# Fitting a nanobody to a mixed surface on an S24 family peptidase

This site on an S24 family peptidase from Hyphomicrobiales poses a problem of mixed chemistry. Hydrophobic side chains on its strands lie near acidic groups, an arginine and exposed loop backbone. A binder has to cover the greasy parts without stranding a charge or a hydrogen-bonding group away from water.

Target sequence: MPEWMLSRMGVRAPHVAAFPSQGDSMTPTINDGDVVFVDTRHRVPSPPGIYALADEFGGVIVKRLEVTSRPGEETITVRISSDNPRHLDRELTLEEITIVGRYIGRFTI

Starting nanobody (VHH): EVQLVESGGGLVQTGDSLRLSCAASGSTSSILIMAWFRQAPGKQRELVARVFSDGYTTYADFAKVRFTISRDTAKQTVYLQMSSLRPEDTAVYYCAVWDFSGPYWGQGTQVTVSS

The predicted pose of the binder on its target:
């Protein structure tokens, strides 16, 4: 990422973070080594889409989220999936996941 | 790298208050999230509370009323103020922080609440 591009984004959108993706779990949507951009003020898993999560073991990872609980339920449940079908889905409660931000784009080098 | 130093644990009575502290040092400018987790004997580690770099906080349901997370951004220190403590709050409390490379965990501090 060119320094001027990061600086401009920080001045205009200080809540946008950029980081390199590692691994193949979101292939072909996001490939290993892509620079991923997230909106760090968007910390709820709605609308359905791609989000960055703080993982207990792997740092910040990127996954597809979709709320699976019904409206009005006390406990909100979320499906966590990978776009690469070789990776398994999980379902966790909103309390159990830490959303860093909502995916807004990528830049392939 | 980030190093974490936890303090403030101990033995207290039911109904007491206790404040835990965790100071982060090293490469702290990229910290996104600071958090407290706890693990009671024989149980899985569970979230207590998080604070984001912009001050936004979230809590587990059991902690919402009795516990308050806060941070001192100048010192990169996170606190957990616990009040109205109960025996079921007995656990090892772990500080955790994230940057994009991964989580960093403290060694844990024991909190024991006697009846």
């Amino acid at each position: 990422m060119p320094e001027w591009m990061l600086s401009r984004m920080g001045v205009r959108a200080p809540h946008v973070a950029a980081f390199p993706s590692q691994g193949d779990s979101m292939t072909p949507t996001i490939n290993d080594g892509d620079v991923v951009f997230v909106d760090t003020r968007h910390r709820v898993p709605s609308p359905p889409g791609i989000y960055a999560l703080a993982d207990e073991f792997g740092g910040v990872i990127v996954k597809r989220l979709e709320v699976t609980s019904r409206p009005g339920e006390e406990t909100i449940t979320v499906r966590i999936s990978s776009d690469n079908p070789r990776h398994l889905d999980r379902e966790l409660t909103l309390e159990e996941i830490t959303i860093v931000g909502r995916y807004i784009g990528r830049f392939t080098i | 790298e980030v190093q974490l130093v936890e303090s403030g644990g101990g033995l207290v009575q039911t109904g007491d208050s206790l404040r835990l502290s965790c100071a982060a040092s090293g490469s702290t400018s990229s910290i996104l999230i600071m958090a407290w987790f706890r693990q009671a004997p024989g149980k899985q580690r569970e979230l207590v509370a998080r604070v984001f770099s912009d001050g936004y906080t979230t809590y587990a349901d059991f902690a919402k009323v009795r516990f308050t997370i806060s941070r001192d951004t100048a010192k990169q220190t996170v606190y957990l103020q616990m009040s109205s403590l109960r025996p079921e709050d007995t656990a090892v409390y772990y500080c955790a922080v994230w940057d994009f490379s991964g989580p960093y965990w403290g060694q844990g501090t024991q909190v024991t609440v006697s009846s």

Every structure and every change in binding here comes from computation, not experiment. Numbering runs sequentially along each chain, without an antibody scheme. Each mutant is built on and compared with the template, meaning the best design so far. Replacements are always in the nanobody, and target residues are identified as such.

## CDR2 and the aromatic contacts

R50K in CDR2, together with D99L in CDR3, is predicted to impair binding. In the template, R50 lies against target T98 and hydrogen bonds to it and to the backbone of target E95 and I97, while D99 only grazes target V60. The mutant has no reliable bound model. Lysine keeps the charge but may not reproduce the spread of hydrogen bonds that arginine offers, although D99L could also be responsible.

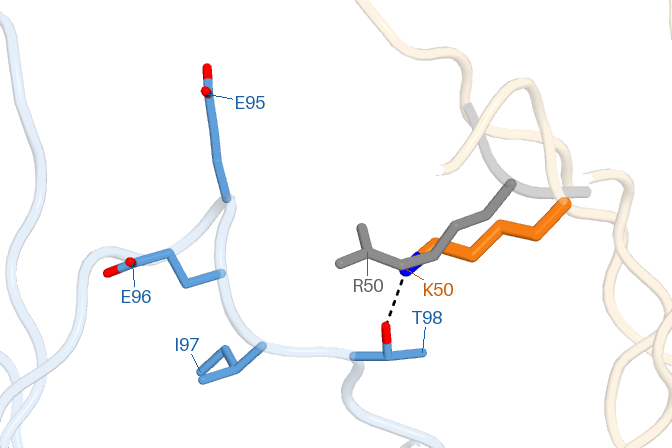
R50K near target E95, I97 and T98, with the old side chain in gray, the new one in orange and target residues in blue. Dashes in these pictures mark polar contacts in a single prediction; only those that persist from model to model count as bonds in the text.

F100Y in CDR3 leaves predicted binding about the same. The phenylalanine covers a hydrophobic patch formed by target A17, F19 and V60, whereas the tyrosine rests mainly on F19. The patch appears to tolerate the added hydroxyl, but the template stays as it is.

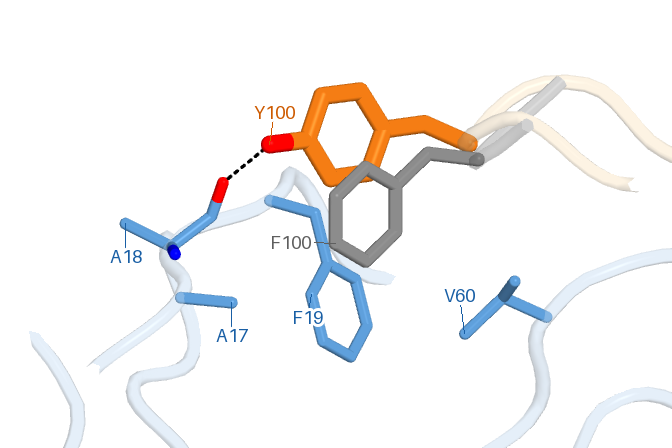
F100Y beside target A17, F19 and V60.

With F52S in CDR2, binding is predicted to suffer badly. F52 lies against target R43, and an aromatic face suits the flat, positive end of an arginine. Serine offers no comparable surface, which may be why the mutant cannot be placed with confidence.

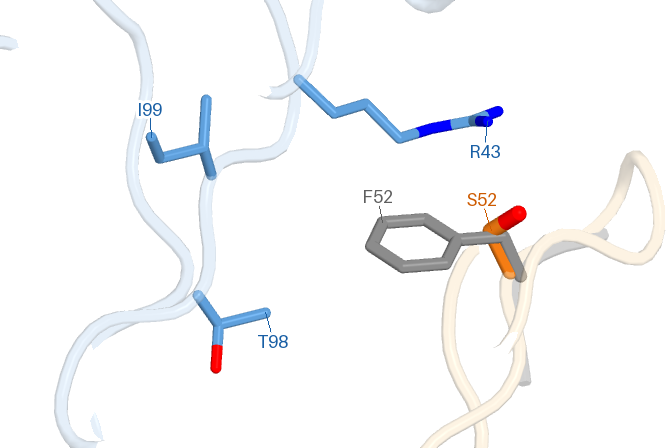
F52S, overlaid on the template's pose, near target R43, T98 and I99.

Y59L, also in CDR2, makes little difference to predicted binding and is not kept. The tyrosine only brushes target E95, and the leucine makes no lasting contact. Unlike F52, this aromatic residue seems peripheral.

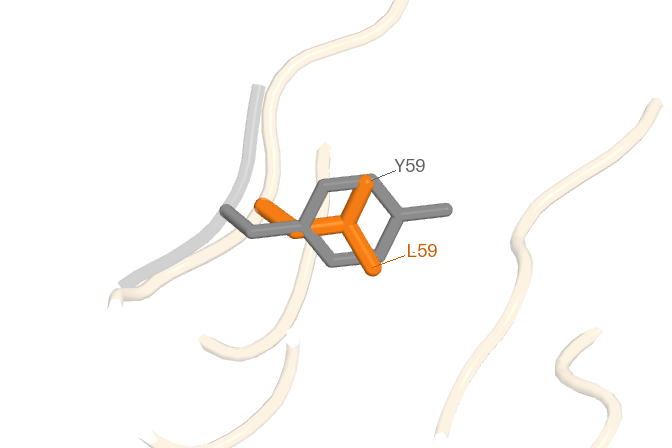
Y59L, with no target residue close enough to draw.

## CDR3 and the target loop from D55 to G59

Combining F52G with the CDR3 replacement P103M is predicted to impair binding severely. F52 loses the ring that meets target R43, and a long, flexible methionine replaces the proline that sits against target E56 and F57. No dependable complex emerges. Given the serine result, position 52 could explain this alone, so little can be said about methionine.

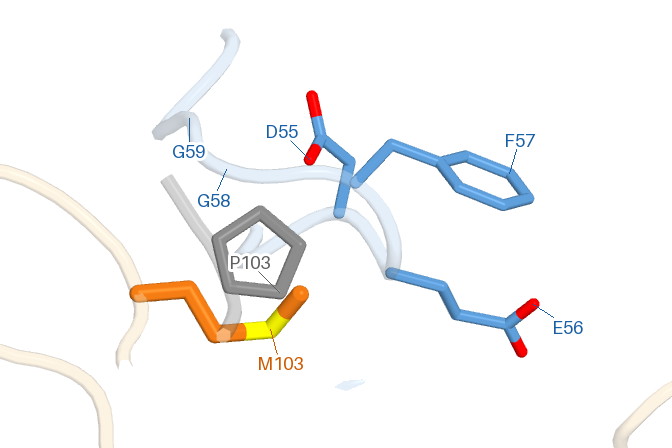
P103M beside target D55, E56, F57, G58 and G59.

The next mutant carries L32Y in CDR1, Y56D in CDR2, and F100Y and G102S in CDR3, and its predicted binding is far worse. In the template, L32 grazes target V60 and V100, Y56 leans on target R43, F100 covers the hydrophobic patch, and G102 just reaches target G59. The mutant's placement is too uncertain to show new contacts. F100Y is neutral alone, so suspicion falls on the other replacements or on the combination.

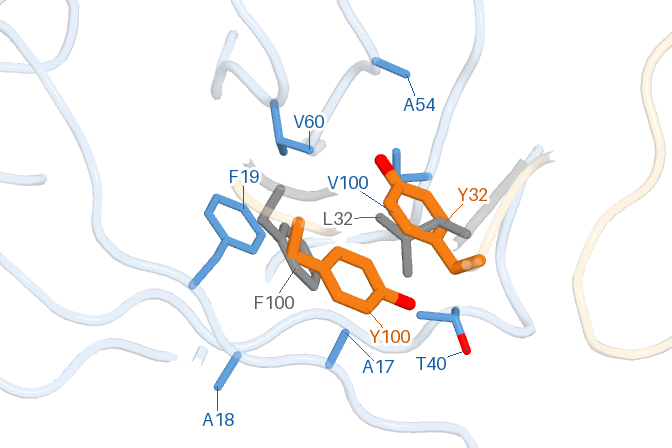
F100Y and L32Y with target A17, F19, A54, V60 and V100.

G102S alone is predicted to impair binding sharply, again leaving no trustworthy pose. It could therefore account for the previous result. The glycine's faint contact with target G59 does not explain so large an effect, though serine may alter how CDR3 folds in this template.

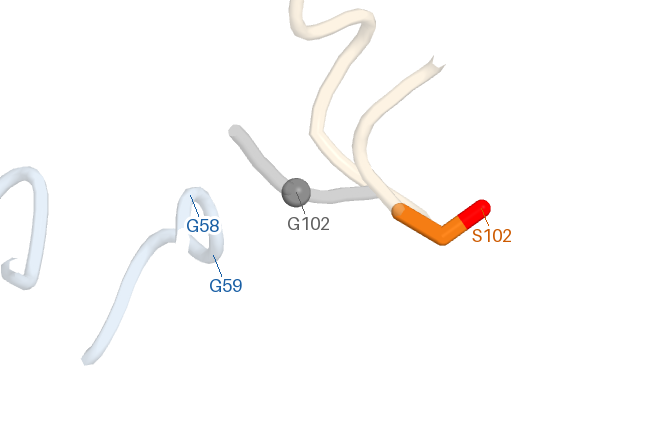
G102S next to target G58 and G59.

A mutant with I33L in CDR1, Y56D, F100Y and P103A is predicted to improve binding. I33 only skims target A54, T98 and V100, but L33 settles against T98. D56 trades the tyrosine's packing for a salt bridge with target R43, joining D54, which already pairs with that arginine. Y100 covers target A17, F19 and V60, and its backbone now hydrogen bonds to that of V60. A103 keeps the contact with target F57 but gives up the one with target E56.

Elsewhere, L32 closes onto target V100 and F52 onto target T98. Better charge pairing and a snugger fit are plausible reasons for the gain, but no single replacement can take the credit. All four go into the new template.

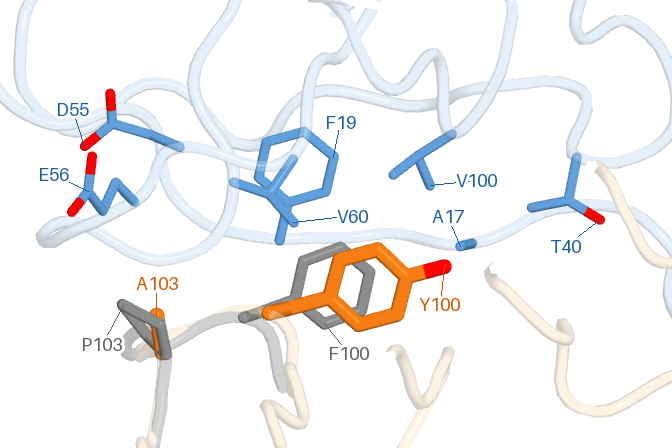
F100Y and P103A with target A17, F19, D55, E56 and V60.

## The target's T98 segment and its glycine pair

Pairing R50V with S101D in CDR3 is predicted to weaken binding greatly. Valine cannot make the arginine's hydrogen bonds to target E95, I97 and T98. S101 lightly touches target G58 and G59, so aspartate would bring a negative charge toward an already acidic loop. Either could be costly, and there is no credible bound model to distinguish them.

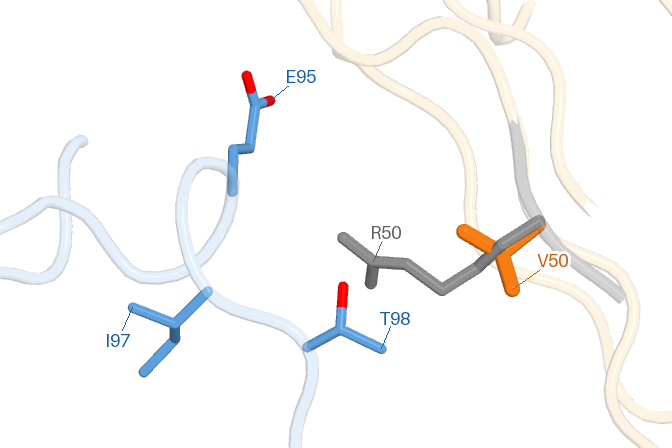
R50V, overlaid on the template's pose, near target E95, I97 and T98.

For Y100G with A103R, the prediction is a steep loss of binding. Glycine removes the ring covering target A17, F19 and V60, and may loosen the backbone that bonds to V60. Arginine adds bulk and charge where alanine sits against target F57. The acidic residues nearby evidently do not rescue this pair, whose position on the target remains unresolved.

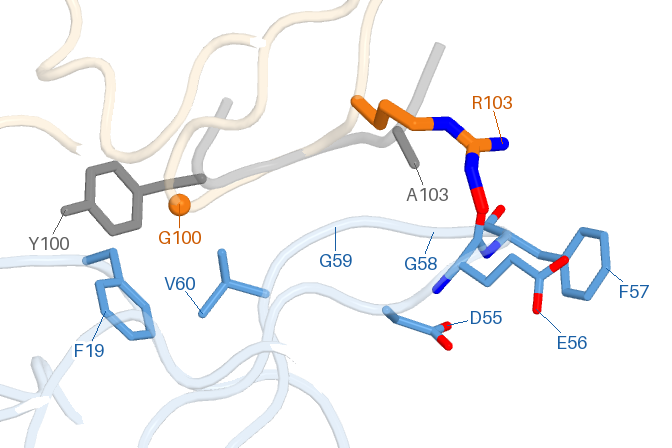
A103R and Y100G with target F19, D55, E56, F57 and V60.

R50S by itself is predicted to impair binding heavily, and no convincing complex is found. This isolates position 50. Serine can form hydrogen bonds, but is probably too short to reach the backbone of target E95 and I97 or to cover target T98. That fits the lysine and valine mutants in suggesting that arginine's reach and shape matter.

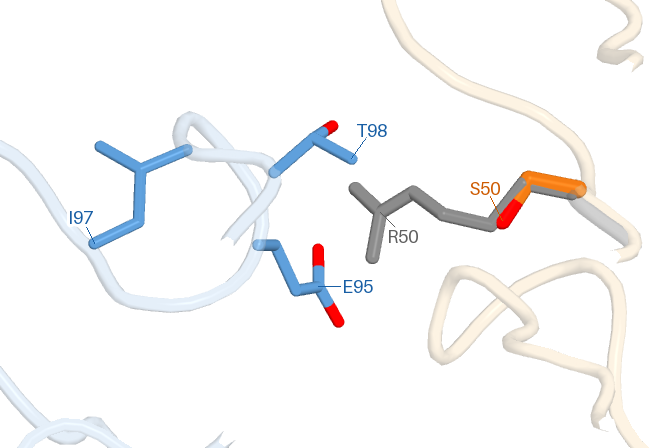
R50S, overlaid on the template's pose, near target E95, I97 and T98.

G102T is predicted to improve binding and joins the template. The glycine grazes target G58 and G59, and the threonine grazes only G59. R50 also loses its bond to the backbone of target E95, and A103 loses its contact with target F57, so the contacts do not explain the gain. The earlier serine result cannot mean that this position always needs glycine. Threonine's branched side chain may shape the loop differently, or the changed template, which has lost the adjacent proline, may be more accommodating.

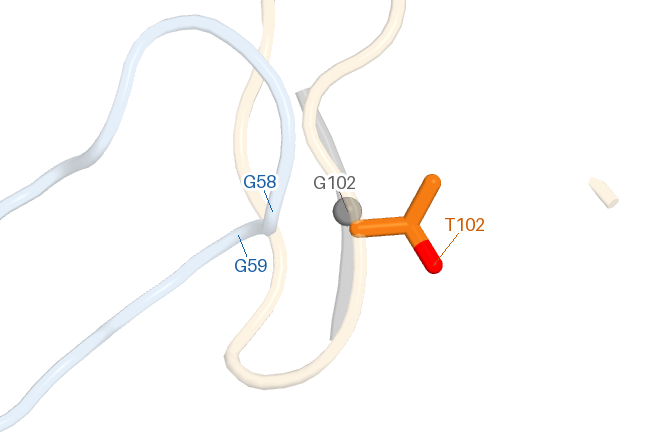
G102T next to target G58 and G59.

## Around target R43 and V100

Predicted binding falls a long way with F52L. The phenylalanine rests on target R43, and with leucine the complex is no longer modelled reliably. Since leucine preserves hydrophobic character, this result and those for serine and glycine suggest that the position needs a flat aromatic face.

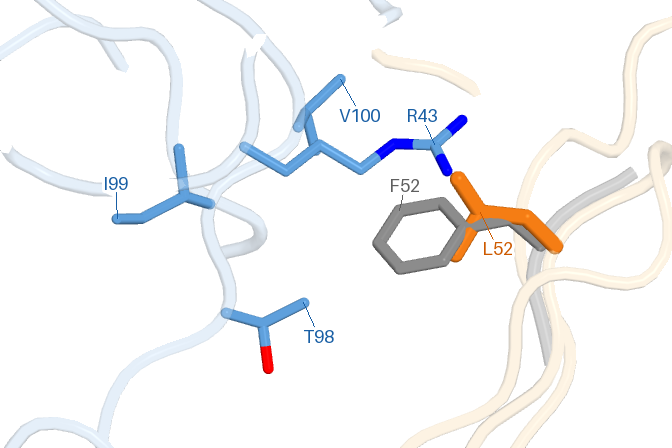
F52L, overlaid on the template's pose, near target R43, T98 and V100.

Together, D54E, D56E, D99M and Y100I are predicted to impair binding substantially. Both new glutamates still form salt bridges with target R43, and M99 brushes target G59 and V60 much as aspartate does. I100 keeps the backbone bond to target V60, but its side chain covers only F19 of the hydrophobic patch. L32 slips off target V100, while R50 regains its bond to target E95. Thinner packing and more flexible acids may both contribute, though neither is tested alone. Preserving salt bridges is not enough here.

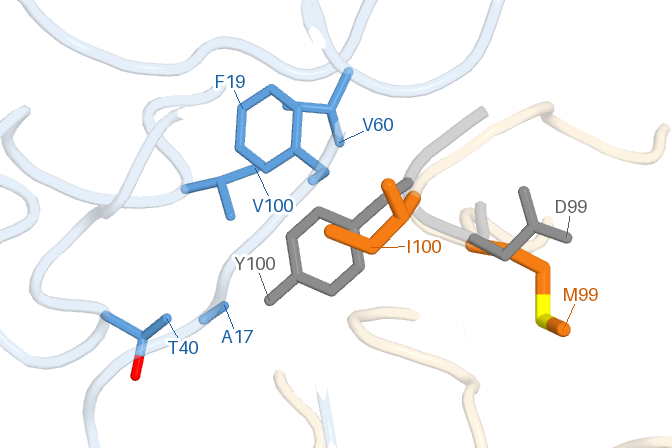
Y100I and D99M with target A17, F19, V60 and V100.

S30G in CDR1 has essentially no effect on predicted binding, and the template is unchanged. Neither residue stays in contact with the target. The bond from R50 to target E95 reappears without benefit, another sign that this particular bond does not track the outcome.

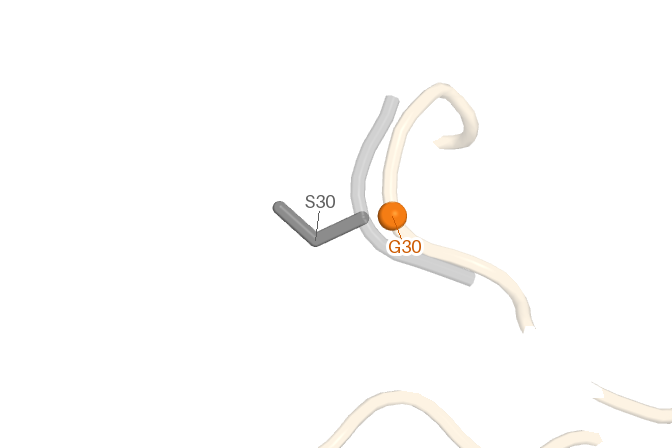
S30G, with no target residue close enough to draw.

The pair L32I and T57K, in CDR1 and CDR2, is predicted to improve binding, and both are carried forward. Isoleucine rests on target V100 just as leucine does, and neither threonine nor lysine at 57 holds a steady contact. A subtly better hydrophobic fit or a longer-range attraction to the acidic surface is conceivable, but the contacts reveal no cause.

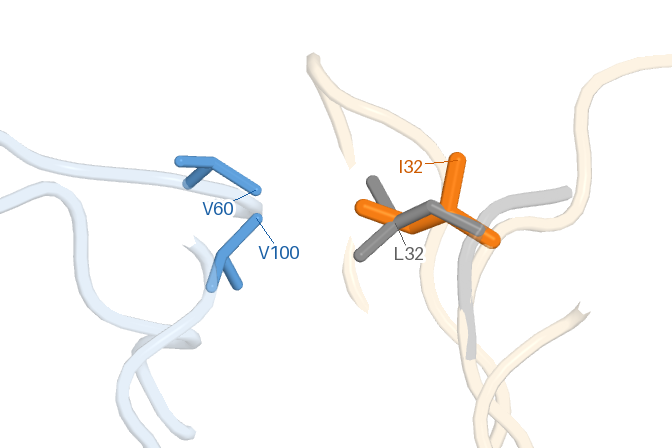
L32I beside target V60 and V100.

D99P is predicted to damage binding severely. The aspartate only skims target G59 and V60, and proline still skims V60, but the neighbours shift. Y100 loses both its packing and its backbone bond with target V60, and D61 loses its backbone bond to target E95. W98 moves onto V60 without making up the loss. Proline's restricted backbone probably bends CDR3 out of alignment, showing how a residue with little contact can matter.

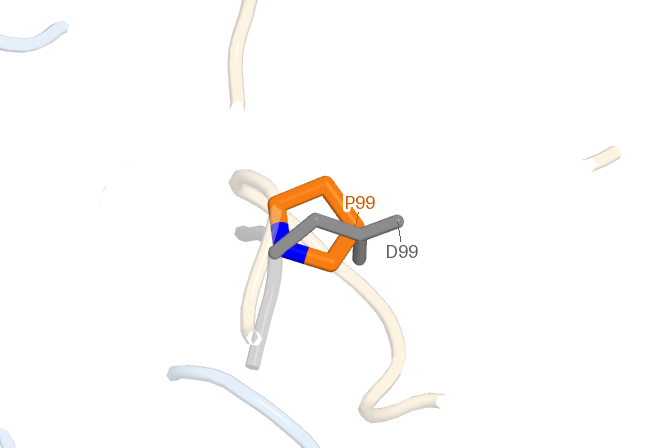
D99P, with no target residue close enough to draw.

## The interface as a whole

The best design carries L32I, I33L, Y56D, T57K, F100Y, G102T and P103A. It is predicted to bind far better than the starting nanobody, although its modelled interface is only moderately confident.

Final sequence: EVQLVESGGGLVQTGDSLRLSCAASGSTSSIILMAWFRQAPGKQRELVARVFSDGDKTYADFAKVRFTISRDTAKQTVYLQMSSLRPEDTAVYYCAVWDYSTAYWGQGTQVTVSS

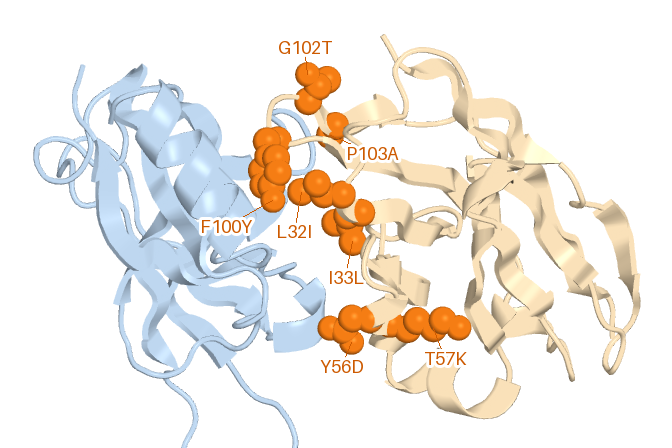
The final complex, with the target in pale blue, the nanobody in pale orange and side chains that differ from the start as orange spheres.

The predictions favor arginine at nanobody position 50, bonding to target T98 and the backbone of I97, and phenylalanine at 52 against target R43 and V100. Aspartates at 54 and 56 suit the charge of target R43. An aromatic residue at 100 covers target A17, F19 and V60, with its backbone aligned to bond to V60. Aliphatic residues at 32 and 33 meet target V100 and T98, and a compact residue at 103 fits against target F57. Threonine is favored at 102, at least alongside A103.

Several other modelled contacts are never tested by replacement. W98 lies on target A54, D55 and G59, framework R45 and W105 engage target E56, and the backbone of D61 bonds to target E95 despite their like charges.

The predictions argue against shortening R50, removing the ring at 52 or putting proline at 99, and against serine at 102 in the starting loop. Less directly, they discourage non-aromatic residues at 100. Positions 30 and 59 appear more forgiving, but the CDR3 residues between the main contacts deserve care even where they hardly reach the target.